# Side-chain swaps in a nanobody against a CsbD-like protein

A leucine on one helix offers a greasy foothold among the many charged and polar residues of this site. It belongs to the target, a bacterial CsbD-like domain-containing protein.

Target sequence: MNKDIFQGKWKQLKGEIKQRWADLTDDDIMGIEGKSDKLAGILQEKYGYSREQAEEEVDQFLDLYADESKEKR

Starting nanobody: EVQVVESGGGLVQPGGSLRLSCAASGFSSSYRILAIAWYRQAPGNQHERVAIIYLGGLINYRDSVKGRFTISRDNAKNTGYLQMNSLKSEDTAVYYCATYLVPPRGPSRAQEYWGQGTQVTVSS

A model of the two together, with the target as the first chain:
């Protein structure tokens, strides 16, 4: 679900990404181009995540913005 | 410790209005509330998300409340609001606020905190 949602909502998500990861510059954000693997790569570079950590963080972020398919507790 | 407290519920006639508040506290100012969501649950039903507002300003509503409910937030006060207009009997439920907190730095996972709920009753 993550890749399709990310690409389809890219214009809306740009501002949310900047709020979630404040160290990303506007150029970093533009370089993502709506591709979740590029976001993961930038998180590795700027935040020092391992690739696995970066992918997990991206997945968690996208789950928050997904359709209401998860129960909230 | 993190606390989430809802307020503003009550008894109202059909067509009336209520404004719910959700105040979050008990965390350092370096934390951010990534999202504030309102859920509701009527007796015998599952929770359903009514509205969500994200830190960056994106908003989503359940179709059944679009045009009648407005979600907003005041980040300086760590508080979310749900203005409910044109209320119908179908809106009767306990309304819960859920918040997603994140620290500003490092690998971290958002943590979800829920209030205890506030009753909204729409009845003639």
């Amino acid at each position: 679900m993550n890749k399709d949602i990310f690409q389809g909502k890219w214009k809306q998500l740009k501002g949310e990404i900047k709020q979630r990861w404040a160290d990303l510059t506007d150029d970093d954000i533009m370089g993502i181009e709506g591709k979740s693997d590029k976001l993961a790569g930038i998180l590795q570079e700027k935040y020092g995540y391992s690739r696995e950590q970066a992918e997990e963080e991206v997945d968690q972020f996208l789950d928050l913005y997904a359709d209401e398919s998860k129960e909230k507790r | 410790e993190v606390q989430v407290v809802e307020s503003g519920g009550g008894l109202v006639q059909p067509g009336g209005s209520l404004r719910l508040s959700c105040a979050a506290s008990g965390f350092s100012s370096s934390y951010r509330i990534l999202a504030i969501a309102w859920y509701r649950q009527a007796p015998g039903n599952q929770h359903e998300r009514v509205a969500i507002i994200y830190l960056g300003g994106l908003i989503n509503y359940r179709d059944s409340v679009k045009g009648r409910f407005t979600i907003s937030r005041d980040n300086a006060k760590n508080t979310g609001y749900l203005q409910m207009n044109s209320l119908k009997s179908e809106d009767t439920a306990v309304y819960y606020c859920a918040t997603y907190l994140v620290p500003p730095r490092g690998p971290s996972r958002a943590q979800e905190y829920w209030g205890q709920g506030t009753q909204v009753t729409v009845s003639s």

All structures and binding effects here are computed, not measured, and may be mistaken. Numbering runs sequentially along each chain, without an antibody scheme. Each mutant is built on and compared with the current lead, initially the starting nanobody, whose binding loops are CDR1, CDR2 and CDR3.

## Mutant 1

What would you expect from L55H in CDR2 with Y100D in CDR3?

Result: Expect far weaker binding. Leu55 rests against target Gln19 and Tyr100 against target Leu64, but the mutant cannot be placed reliably. A charge beside that leucine may be costly, though neither swap is tested alone.

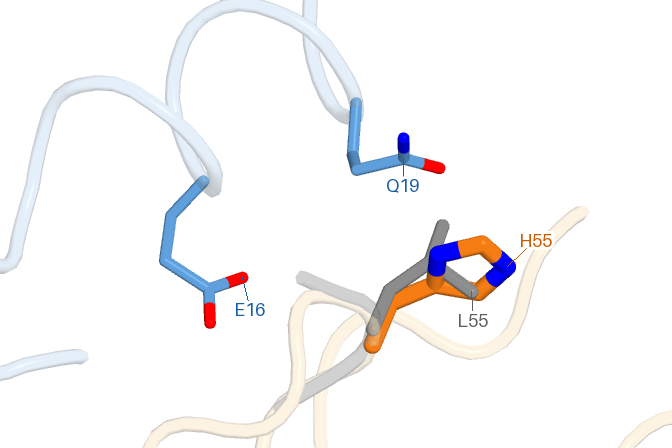
L55H near target Glu16 and Gln19, with the old side chain gray, the new one orange and target residues blue. Dashes in these pictures mark polar contacts in a single prediction; the text counts only contacts that most of the models share.

## Mutant 2

Does Y54V in CDR2 reduce affinity?

Result: Yes, predicted affinity drops. Tyr54 covers target Leu64 and Tyr65 and hydrogen-bonds to the Leu64 backbone. Valine lacks both ring and hydroxyl, which may explain why no convincing complex emerges.

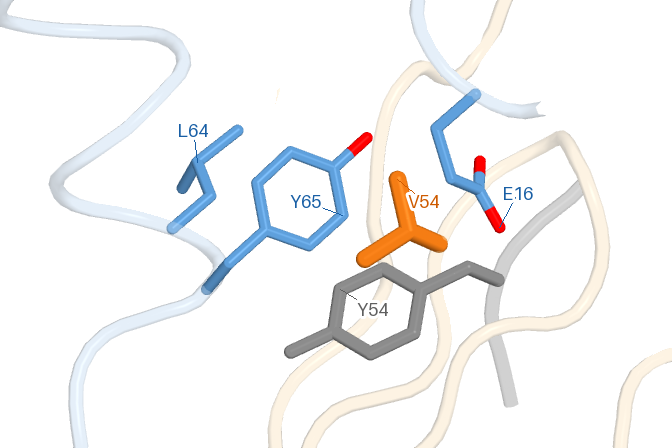
Y54V near target Glu16, Leu64 and Tyr65.

## Mutant 3

If we make G56A in CDR2, do we lose affinity?

Result: No, predicted affinity is kept. Alanine preserves glycine's backbone hydrogen bond to target Glu16 and adds packing against Glu16 and Gln19. A methyl group apparently fits without helping, and is not adopted.

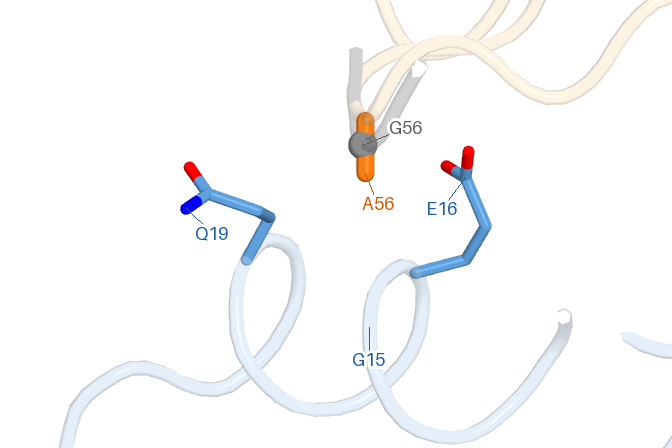
G56A near target Gly15, Glu16 and Gln19.

## Mutant 4

What would you expect from G56R in CDR2 with Y100R in CDR3?

Result: Expect much weaker binding, with no dependable pose. One arginine may crowd the turn that grips target Glu16, while the other replaces the aromatic ring against target Leu64 with a charge. Either could be responsible.

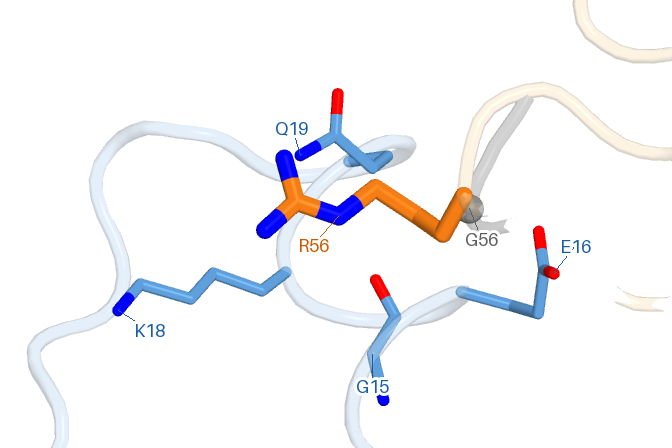
G56R overlaid on the earlier pose, near target Glu16, Lys18 and Gln19.

## Mutant 5

Does G106M in CDR3 reduce affinity?

Result: No, modelled affinity stays about level, and the current lead stands. Gly106 only grazes target Tyr47 and Tyr49, and methionine likewise skims target Arg20, Tyr49 and Glu57. The position seems too peripheral to bury a side chain.

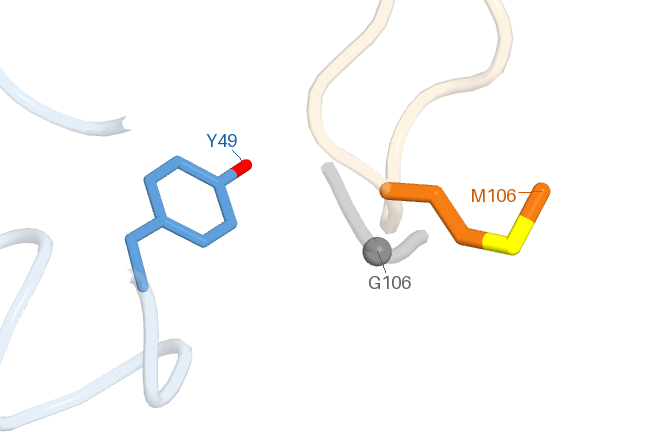
G106M near target Tyr49.

## Mutant 6

If we make N60E in CDR2 and S108W in CDR3, do we lose affinity?

Result: Yes, predicted affinity falls. Binder Asn60 has no steady partner, while Ser108 makes a backbone hydrogen bond with target Arg20. The mutant's placement is uncertain, so either the added charge or tryptophan's bulk could be at fault.

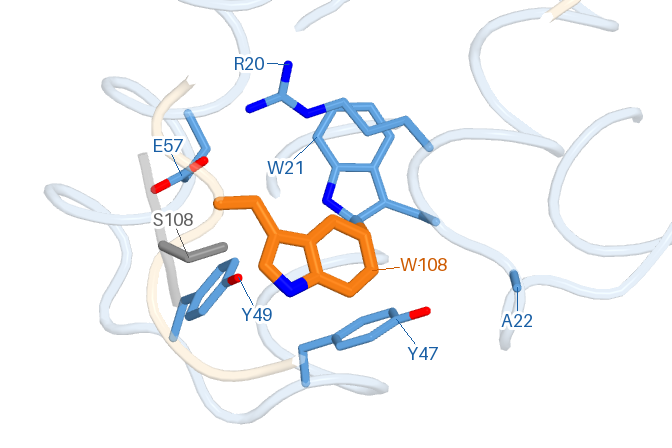
S108W near target Arg20, Tyr49 and Glu57.

## Mutant 7

What would you expect from A35R in CDR1 with N60V in CDR2?

Result: Expect weaker binding, with no clear docking arrangement. Ala35 touches target Leu64, whereas binder Asn60 makes no lasting contact. Arginine may be too large and polar for that spot, but valine's share is unknown.

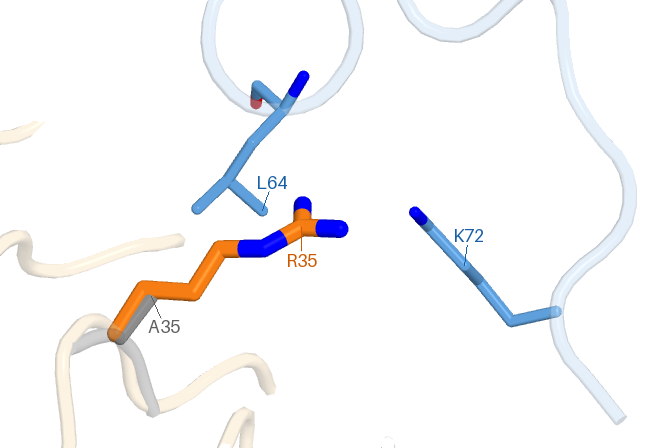
A35R overlaid on the earlier pose, near target Leu64 and Lys72.

## Mutant 8

Does S108A in CDR3 reduce affinity?

Result: No, computed affinity hardly moves. Alanine loses serine's backbone hydrogen bond with target Arg20 and merely brushes Arg20 and Glu57, suggesting that the bond contributes little. Serine stays.

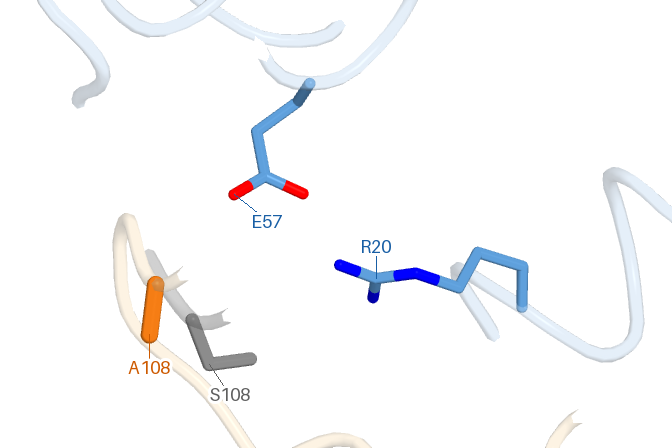
S108A near target Arg20 and Glu57.

## Mutant 9

If we make Y100W in CDR3, do we lose affinity?

Result: No, predicted affinity holds. Tryptophan lies against target Leu64 as tyrosine does, so either large aromatic seems adequate. The current lead keeps tyrosine.

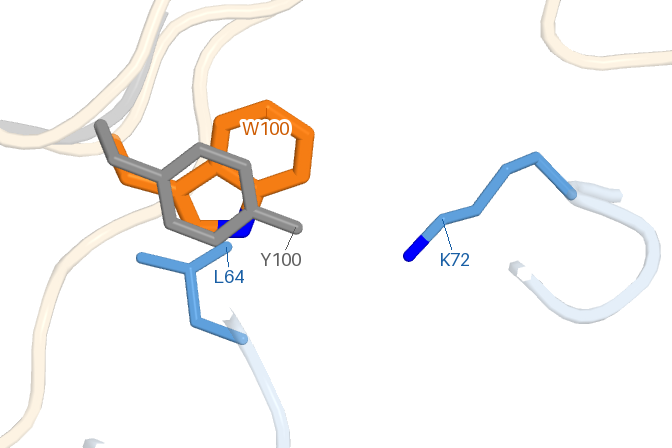
Y100W near target Leu64 and Lys72.

## Mutant 10

What would you expect from A110M in CDR3?

Result: Expect stronger binding. Ala110 offers only a backbone hydrogen bond to target Gln60. Methionine makes one to target Glu57 instead and stretches across Gln60 and Leu64, probably burying nonpolar surface that alanine cannot reach. This mutant becomes the current lead.

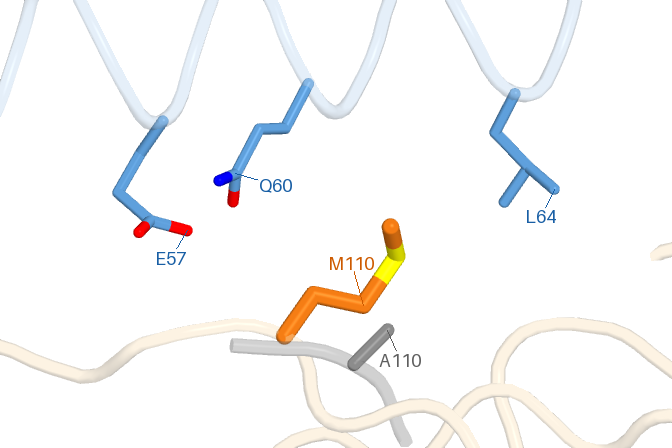
A110M near target Glu57, Gln60 and Leu64.

## Mutant 11

Does S108E in CDR3 reduce affinity?

Result: No, predicted affinity is much the same. In the current lead, Ser108 hydrogen-bonds with target Arg20 and Tyr49. Glutamate retains only the backbone bond with Arg20 and forms no salt bridge, despite their opposite charges. The swap is set aside.

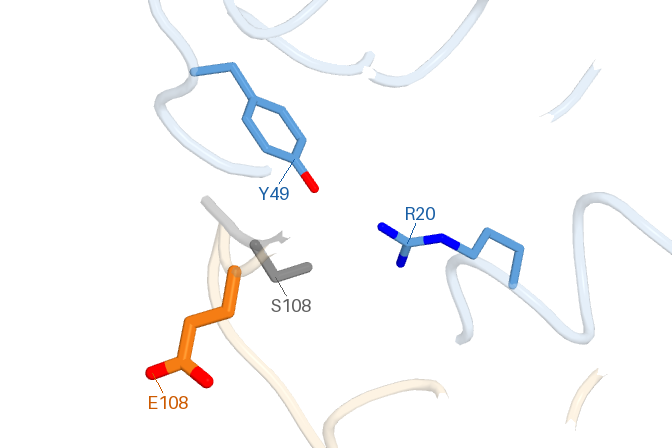
S108E near target Arg20 and Tyr49.

## Mutant 12

If we make L34F in CDR1, do we lose affinity?

Result: No, we are predicted to gain it. Leu34 contacts target Arg20, Phe61 and Leu64, and phenylalanine adds Glu16 and Gln19, probably filling the space between the helices better. Elsewhere, binder framework Arg49 gains a salt bridge with target Asp67, while binder Arg105 loses one with target Asp23. The swap joins A110M in the current lead.

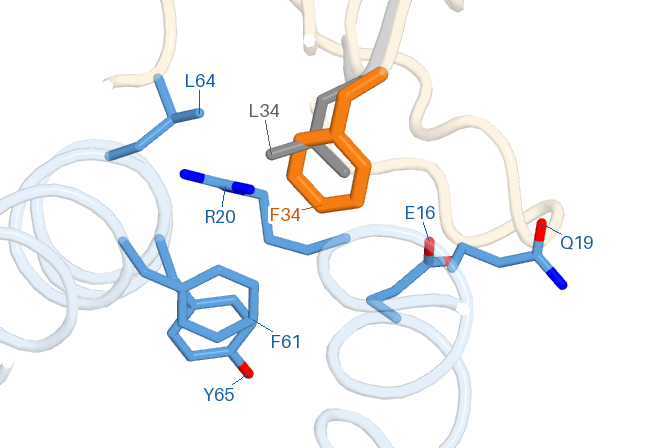
L34F near target Glu16, Gln19, Arg20, Phe61 and Leu64.

## Mutant 13

What would you expect from N60L in CDR2 with R109L in CDR3?

Result: Expect stronger binding. Leu60 settles against target Tyr65, which asparagine scarcely reaches. Leu109 spans target Glu56, Glu57 and Gln60, where arginine leans only on Glu57. Even polar residues have carbon stems that leucine can cover, so better packing is a plausible cause. Neither swap can be credited alone, and both carry forward.

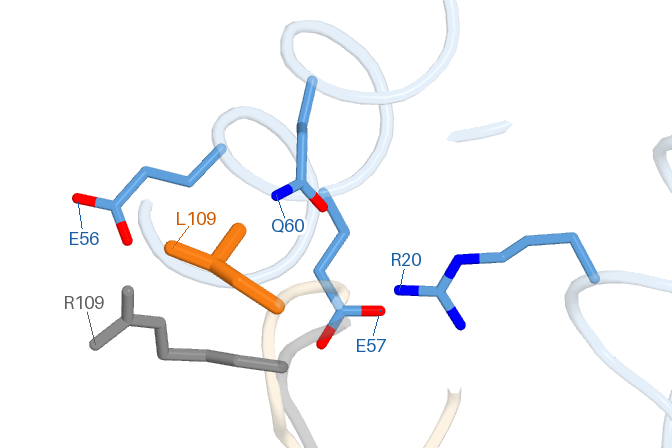
R109L near target Glu56, Glu57 and Gln60.

## Mutant 14

Do G56Y and L58H, both in CDR2, reduce affinity?

Result: Yes, predicted affinity falls sharply. Gly56 and Leu58 both make backbone hydrogen bonds to target Glu16, and Leu58 nestles among target Gln12, Glu16 and Tyr65. The two new rings may distort this turn, but there is no trustworthy pose to check.

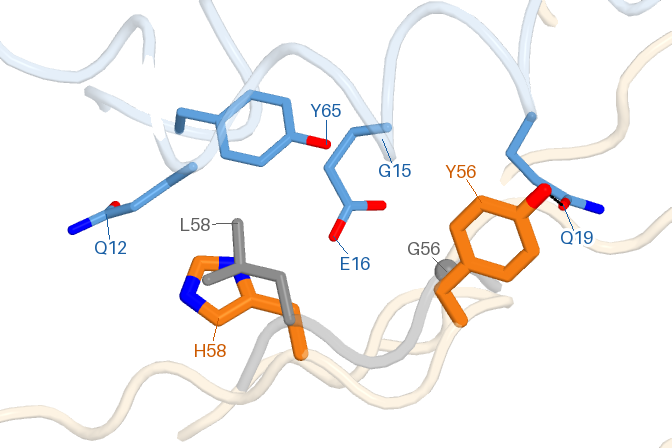
L58H and G56Y near target Gln12, Glu16, Gln19 and Tyr65.

## Mutant 15

If we make P107F in CDR3, do we lose affinity?

Result: No, modelled affinity is about equal. Proline and phenylalanine both sit against target Tyr49, and the larger ring finds no additional partner. Proline remains.

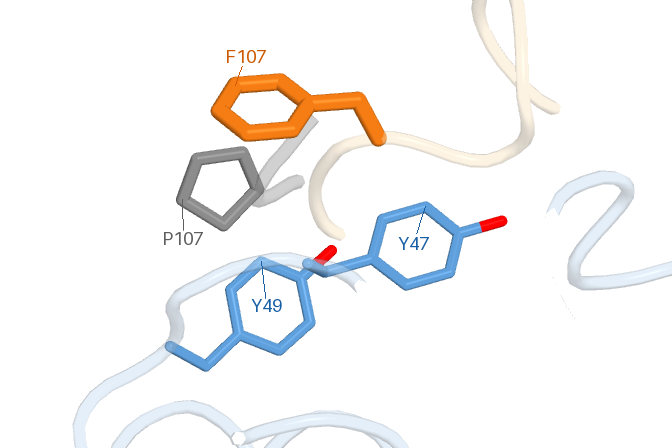
P107F near target Tyr47 and Tyr49, with the old binder overlaid on the new pose.

## Mutant 16

What would you expect from L58I in CDR2 with Y100H in CDR3?

Result: Expect far weaker binding. Yet Ile58 keeps leucine's contacts with target Gln12, Glu16 and Tyr65, and His100 still meets target Leu64. Binder Leu60 lets go of target Tyr65 while binder Tyr54 picks up Leu64 and Tyr65. These contacts do not explain so large a loss.

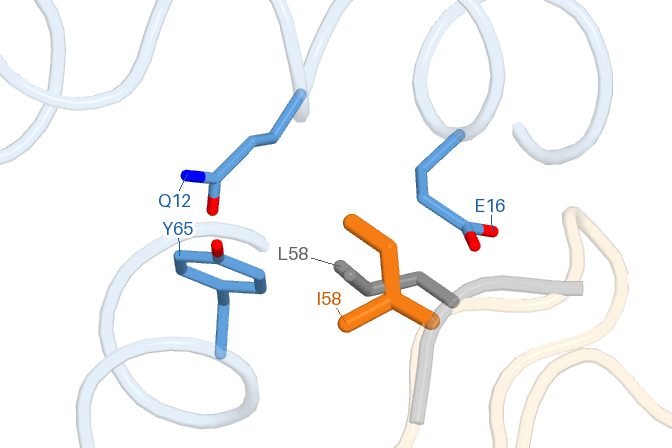
L58I near target Gln12, Glu16 and Tyr65.

## Mutant 17

Do F34W and A35W, both in CDR1, reduce affinity?

Result: Yes, the predicted loss is large. Phe34 already fits against target Glu16, Gln19, Arg20 and Phe61, with Ala35 just grazing target Leu64. Adjacent tryptophans probably overfill the space, and no credible complex appears.

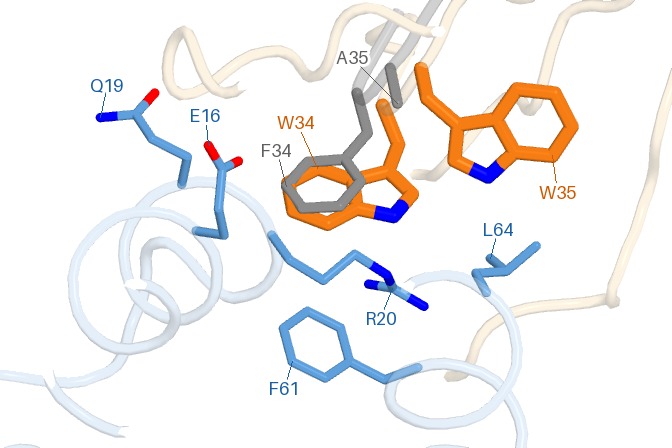
F34W and A35W near target Arg20, Phe61 and Leu64.

## What does this target want from a binder?

The best design is mutant 13, which carries L34F, N60L, R109L and A110M and is predicted to bind far better than the start.

Final sequence: EVQVVESGGGLVQPGGSLRLSCAASGFSSSYRIFAIAWYRQAPGNQHERVAIIYLGGLILYRDSVKGRFTISRDNAKNTGYLQMNSLKSEDTAVYYCATYLVPPRGPSLMQEYWGQGTQVTVSS

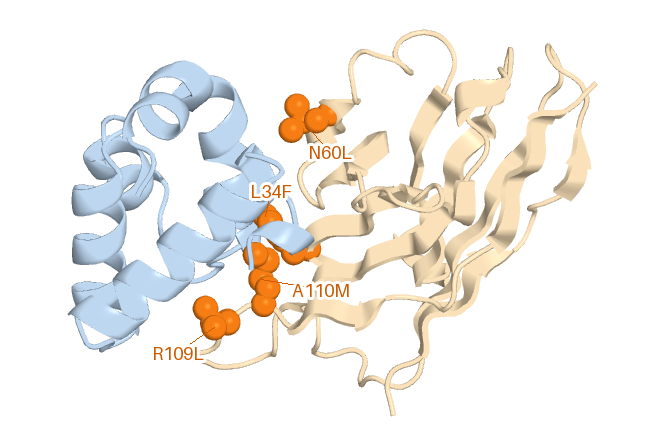
The final complex, with the target pale blue, the binder pale orange and side chains that differ from the start as orange spheres.

The predictions favor nonpolar side chains sized to lie along the target's helices. On the binder, that means phenylalanine at 34 against target Arg20 and Phe61, methionine at 110 across target Gln60 and Leu64, and leucines at 60 and 109, supported only as a pair. They also favor keeping tyrosine at 54 and a large aromatic at 100.

The binder's turn at 56 to 58 holds target Glu16 through backbone hydrogen bonds, and fares best with glycine or alanine at 56 and leucine at 58. Single swaps at binder positions 106 to 108 make little predicted difference.

The predictions discourage shrinking binder Tyr54 to valine. They also argue against charge or histidine at 100, bulk at 35 or 56, and tryptophan at 34 or 108, although those warnings come from paired swaps and are less certain.